# A minibinder against a DjlA N-terminal domain

The binder covers a surface made of helices and a short loop. Acidic side chains line much of it, interspersed with alanine, methionine, valine and leucine, and the loop offers backbone groups for hydrogen bonding. This surface belongs to the target, a bacterial co-chaperone DjlA N-terminal domain-containing protein.

Target sequence: MGLLSMFRSDKPAKKASDDVLLLHTMLLMAGADGYLDQAEVETVEAYFTQLPEFEGKAFQDIYGEAKKLVARFPNLRESVKALSGLSNEKVRKKAFVLAADLAMASGDVDENEDELLTAMQRILEIDDGTAQKVLEVLSMKYAR

Starting binder: SEEERELRAALRYLRTPAGRRIYAKGREIAREVGRRWSGKPAFYFFHSNVNAEAKKAGAEPDLAFHTALYLYRKFLGR

The 78-residue binder meets the target through helix 3, the loop before it, and helix 4. Below, residues numbered above 100 are the target's, and all others are the binder's. Each round mutates the running best and is compared with it. All structures and binding outcomes here are computer predictions, not measurements.

## Along helix 3

Round 1. Would N49K help or hurt the interaction with the target?

Prediction: Help, by a large margin. In helix 3, both asparagine and lysine rest against target Q132. Elsewhere, W37 picks up target M140 and F45 picks up Q132, while K40 loses touch with G107 and the P41 backbone loses its hydrogen bond to S139. A longer side chain may suit this position, though its own contacts do not explain the gain. N49K enters the running best.

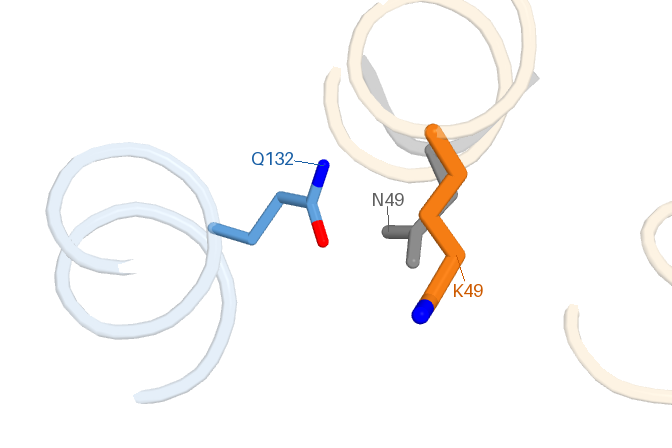
N49K beside target Q132, with the old side chain in gray, the new one in orange and the target in blue. Here and below, any dashes link polar atoms that lie close in one sampled model; the text counts only contacts that most of the models share.

Round 2. Does Y44D weaken the interaction between the binder and the target?

Prediction: Yes, it weakens it severely. Y44 lies against target A103, M104, D114 and L117 and hydrogen-bonds to E113. With aspartate, no reliable bound structure emerges. The short acid probably leaves the nonpolar patch uncovered and repels the target's carboxylates. Y44 stays.

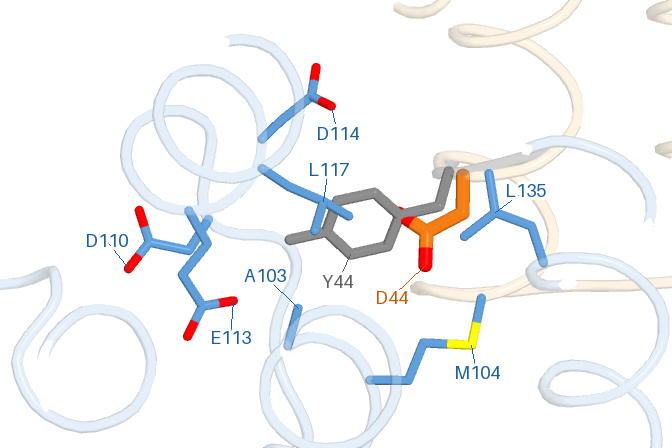
Y44D laid onto the earlier design's pose, among target A103, M104, E113, D114 and L117.

Round 3. Does binding survive K40E intact?

Prediction: No, it weakens sharply. Near the start of helix 3, K40 forms a salt bridge with target E113, hydrogen-bonds to the A103 backbone and touches M104, D108 and V109. The variant cannot be placed with confidence. Glutamate cannot donate that hydrogen bond and would face like charges, which plausibly explains the loss. K40 is kept.

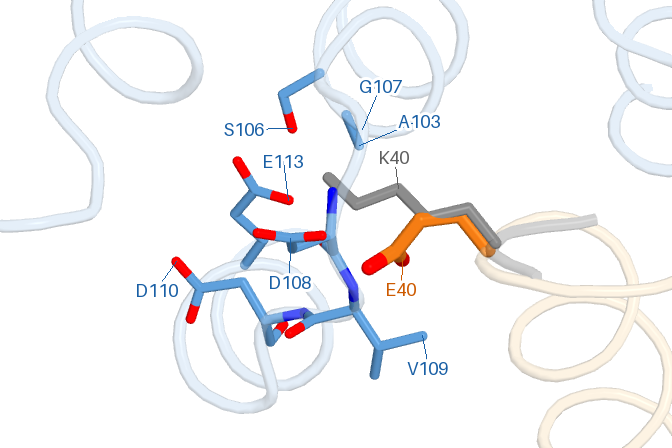
K40E laid onto the earlier design's pose, near target A103, S106, D108, V109 and E113.

## The aromatic contacts and their neighbours

Round 4. Is F65Y likely to make the binder stickier toward the target?

Prediction: No, likely less sticky. F65, in helix 4, sits against target D114, E115 and T118. Tyrosine keeps these contacts and adds hydrogen bonds to D114 and the E115 backbone, while W37 loses target A143. A hydroxyl must shed water to enter an interface, and the new bonds may not repay that cost. F65 stays.

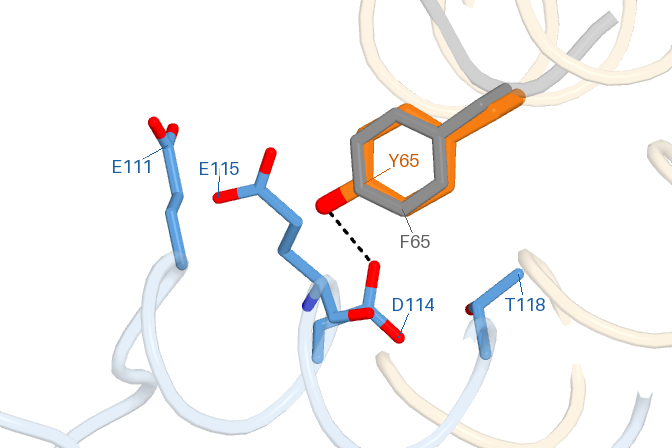
F65Y with target E111, D114, E115 and T118.

Round 5. Would P41V help or hurt the interaction?

Prediction: Hurt, badly. P41 nestles against target S139 and Y142, whereas the valine variant has no dependable placement. Proline often suits the first turn of a helix, so its rigid ring may help position K40 and Y44 as well as fitting the target itself. The running best keeps P41.

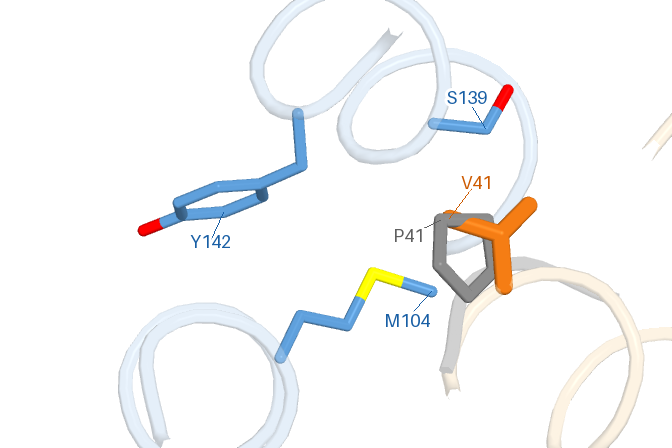
P41V with target M104, S139 and Y142.

Round 6. Do K49Y and K55R together weaken the interaction?

Prediction: No, the interaction tightens greatly. In helix 3, Y49 only grazes target Q132, where lysine rested against it, and R55 keeps the salt bridge that lysine made with target D128. W37 trades target M140 and A143 for E136. These contacts offer no clear explanation, and neither mutation can be credited alone. Both are carried forward.

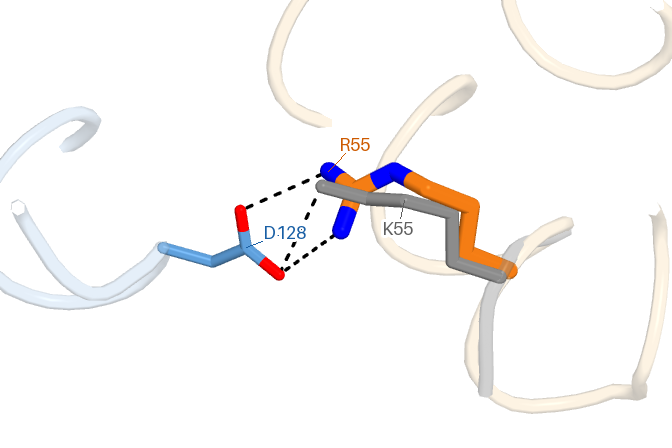
K55R beside target D128.

Round 7. Does binding survive K40F and F65M intact?

Prediction: No, it becomes far weaker. In the running best, K40 bonds to the backbone of target A103 and S106 and pairs with E113, while F65 covers D114, E115 and T118. The variant yields no trustworthy complex. Losing lysine's charged tip is a likely cause, in line with round 3, but replacing the ring at 65 may also matter. Neither mutation is kept.

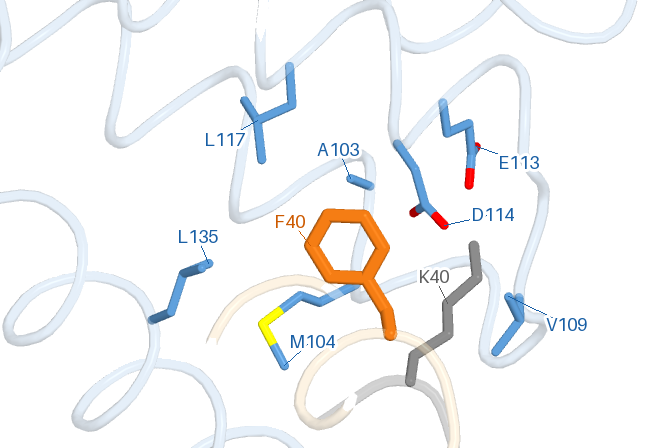
K40F among target A103, M104, V109, E113 and D114.

Round 8. Are W37R and F65Y likely to make the binder stickier?

Prediction: No, likely much less sticky. From the binder's loop, W37 leans on target E136 and S139, and F65 still meets D114, E115 and T118. How the variant would sit is uncertain. Arginine lacks tryptophan's broad nonpolar face, but F65Y is unfavorable alone in round 4, so the share due to W37R is unknown. Both are dropped.

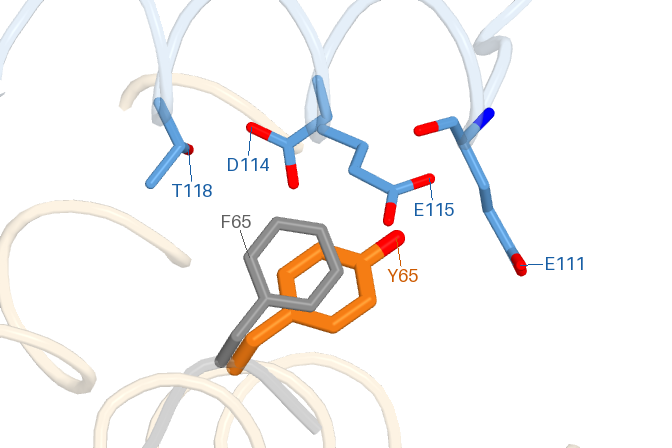
F65Y laid onto the earlier design's pose, beside target E111, D114, E115 and T118.

Round 9. Would F43K with Y49Q help or hurt?

Prediction: Hurt, and heavily. On helix 3, F43 contacts target V109 and D114, while Y49 just brushes Q132. No convincing bound arrangement appears for the variant. Losing the ring against V109 may outweigh any attraction between lysine and nearby acids, although the pair does not isolate that effect. The running best is unchanged.

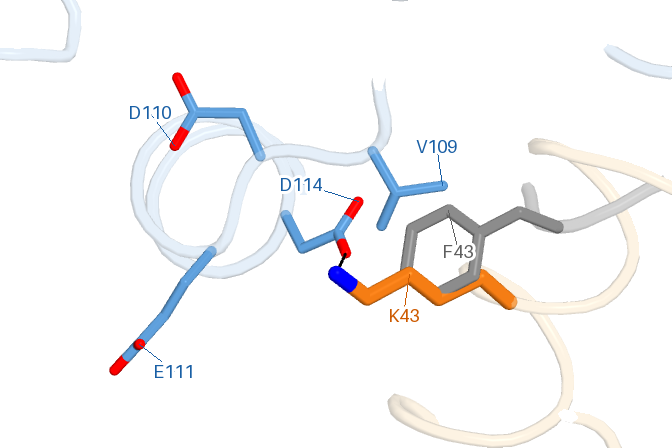
F43K with target V109, D110, E111 and D114.

Round 10. Does F45L weaken the interaction with the target?

Prediction: No, it tightens substantially. From helix 3, phenylalanine touches target Q132 and E136, whereas leucine touches L135 and E136. The S48 backbone gains a hydrogen bond to Q132, W37 shifts from E136 to M140 and A143, and R36 loses a salt bridge with E136. The smaller side chain may let the helix settle more comfortably against the target. F45L joins the running best.

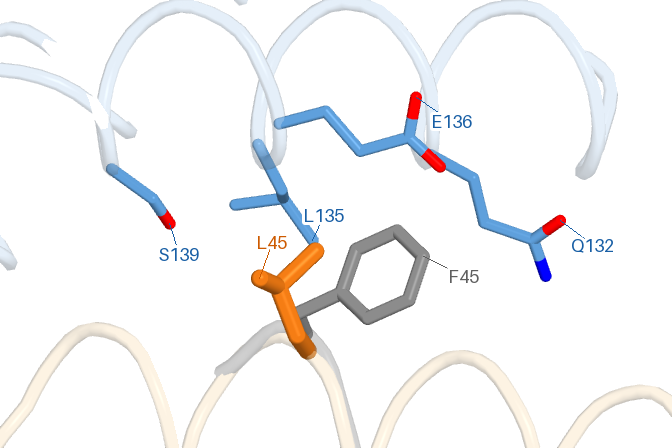
F45L with target Q132, L135, E136 and S139.

## Around the rim and beyond

Round 11. Does binding survive L69I intact?

Prediction: Yes, intact and about the same. Both side chains reach from helix 4 to target E111, which F43 now touches too. The position of the branch appears to matter little here. The running best retains L69.

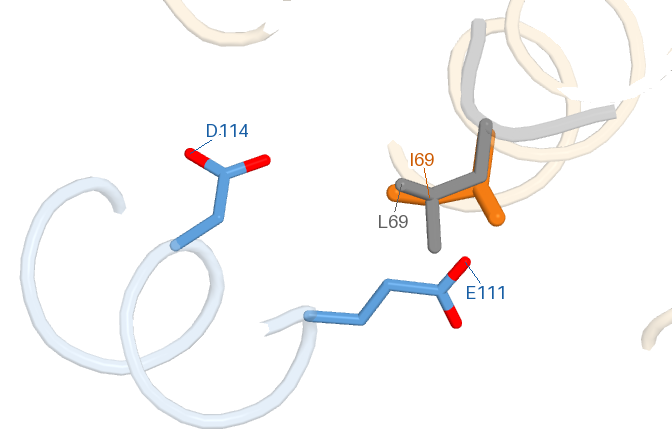
L69I beside target E111 and D114.

Round 12. Is Y49K likely to make the binder stickier?

Prediction: No, likely unchanged. In the running best, Y49 now rests on target Q132 and hydrogen-bonds to E136. Lysine keeps only the Q132 contact, while R36 pairs with E136 and Y44 loses its packing against E113. The salt bridge may offset the lost hydrogen bond. Y49 stays.

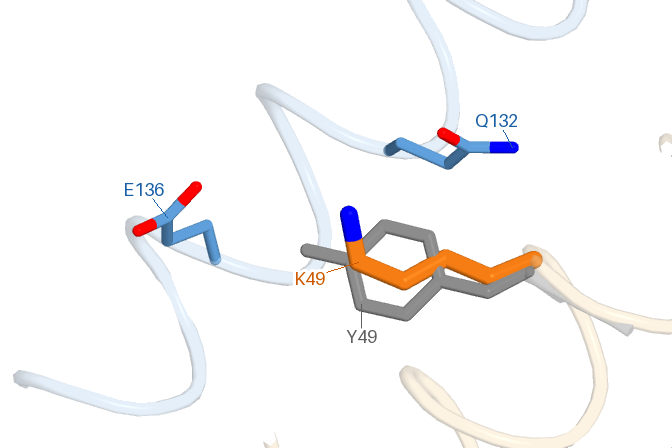
Y49K beside target Q132 and E136.

Round 13. Would Y49L help or hurt the interaction?

Prediction: Neither, really. Leucine also holds the contact with target Q132 and gives up the bond to E136. R36 again pairs with E136, while L45 loses L135 and E136. Since leucine, lysine and tyrosine fare alike, position 49 seems to need neither a charge nor a ring in this design. Y49L is not adopted.

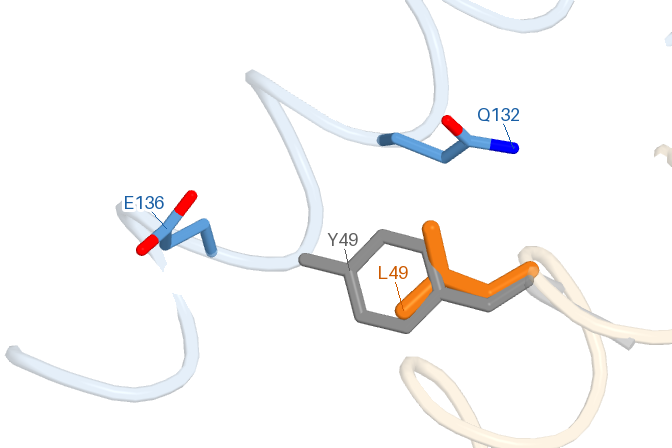
Y49L beside target Q132 and E136.

Round 14. Does L69Q weaken the interaction?

Prediction: No, it is essentially unaffected. Glutamine preserves leucine's contact with target E111 and adds hydrogen bonds to the E111 backbone and to D114. F43 also reaches E111. The new bonds may merely replace bonds to water, and L69 remains.

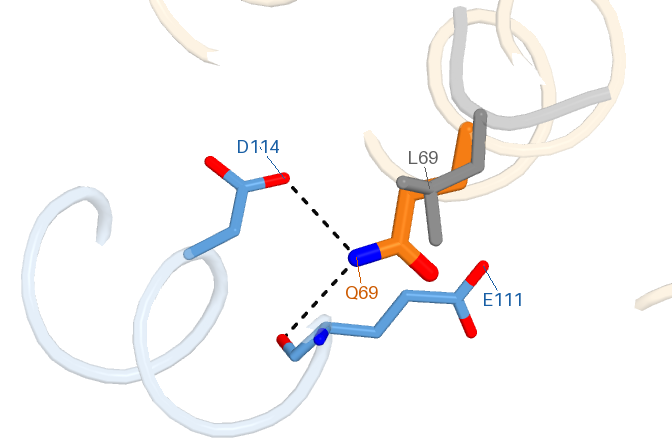
L69Q beside target E111 and D114.

Round 15. Does binding survive R55K intact?

Prediction: Yes, with little change. Either base forms the salt bridge to target D128, which suggests that either will serve. F43 gains packing against E111 and Y49 against E136, while Y44 loses it against E113. With L45 present, undoing either half of round 6 makes little difference, so that gain remains unexplained. R55 is retained.

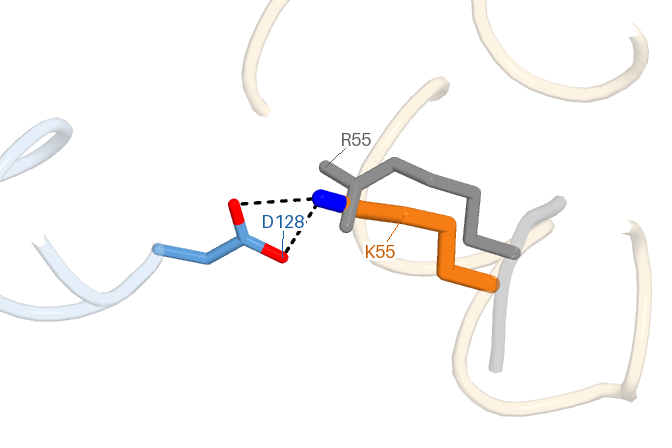
R55K beside target D128.

Round 16. Is R15A likely to make the binder stickier toward the target?

Prediction: No, likely much the same. Position 15 lies in helix 1, where neither arginine nor alanine makes lasting contact with the target, which probably explains the indifference. Elsewhere, F43 gains target E111 and Y44 loses its packing against E113. The running best keeps R15.

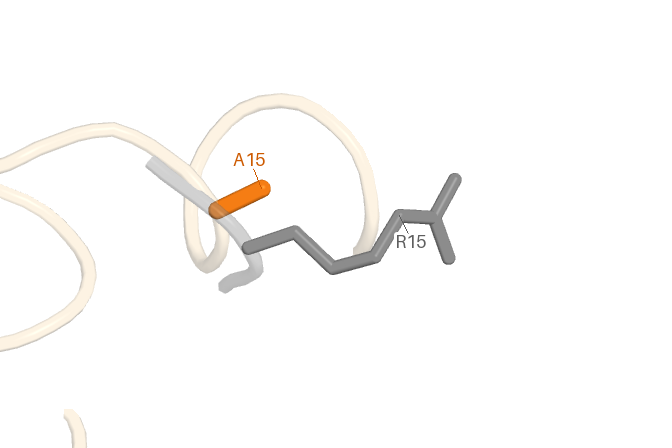
R15A, with no target residue close enough to be drawn.

## The whole interface

The best design overall comes from round 10. It differs from the start by F45L, N49Y and K55R, has a confidently modelled interface, and is predicted to bind far better.

Final binder: SEEERELRAALRYLRTPAGRRIYAKGREIAREVGRRWSGKPAFYLFHSYVNAEARKAGAEPDLAFHTALYLYRKFLGR

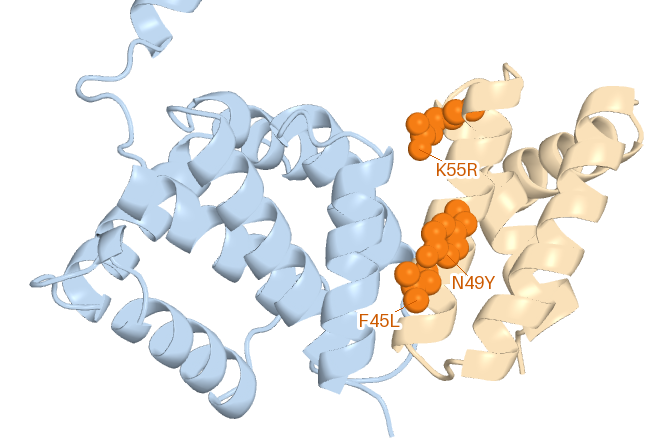
The final complex, with the target in pale blue, the binder in pale orange and the side chains that differ from the start as orange spheres.

The predictions favor an interface built around the start of binder helix 3: a lysine at 40 for target E113 and nearby backbone carbonyls, a proline at 41 against S139, and a tyrosine at 44 over A103, M104 and L117. They prefer leucine to phenylalanine at 45, and phenylalanine to tyrosine at 65. W37 and F43 look worth keeping, though the evidence comes only from paired mutations. H47 and R73 meet target D114 and E111 respectively, but are untested.

The rim allows more choice. Tyrosine, lysine and leucine do about equally well at 49, where lysine beats asparagine. Either arginine or lysine serves at 55, and leucine, isoleucine or glutamine at 69. The predictions argue against acids at 40 or 44, against valine at 41, and against assuming that extra hydrogen bonds to this acidic surface will strengthen binding.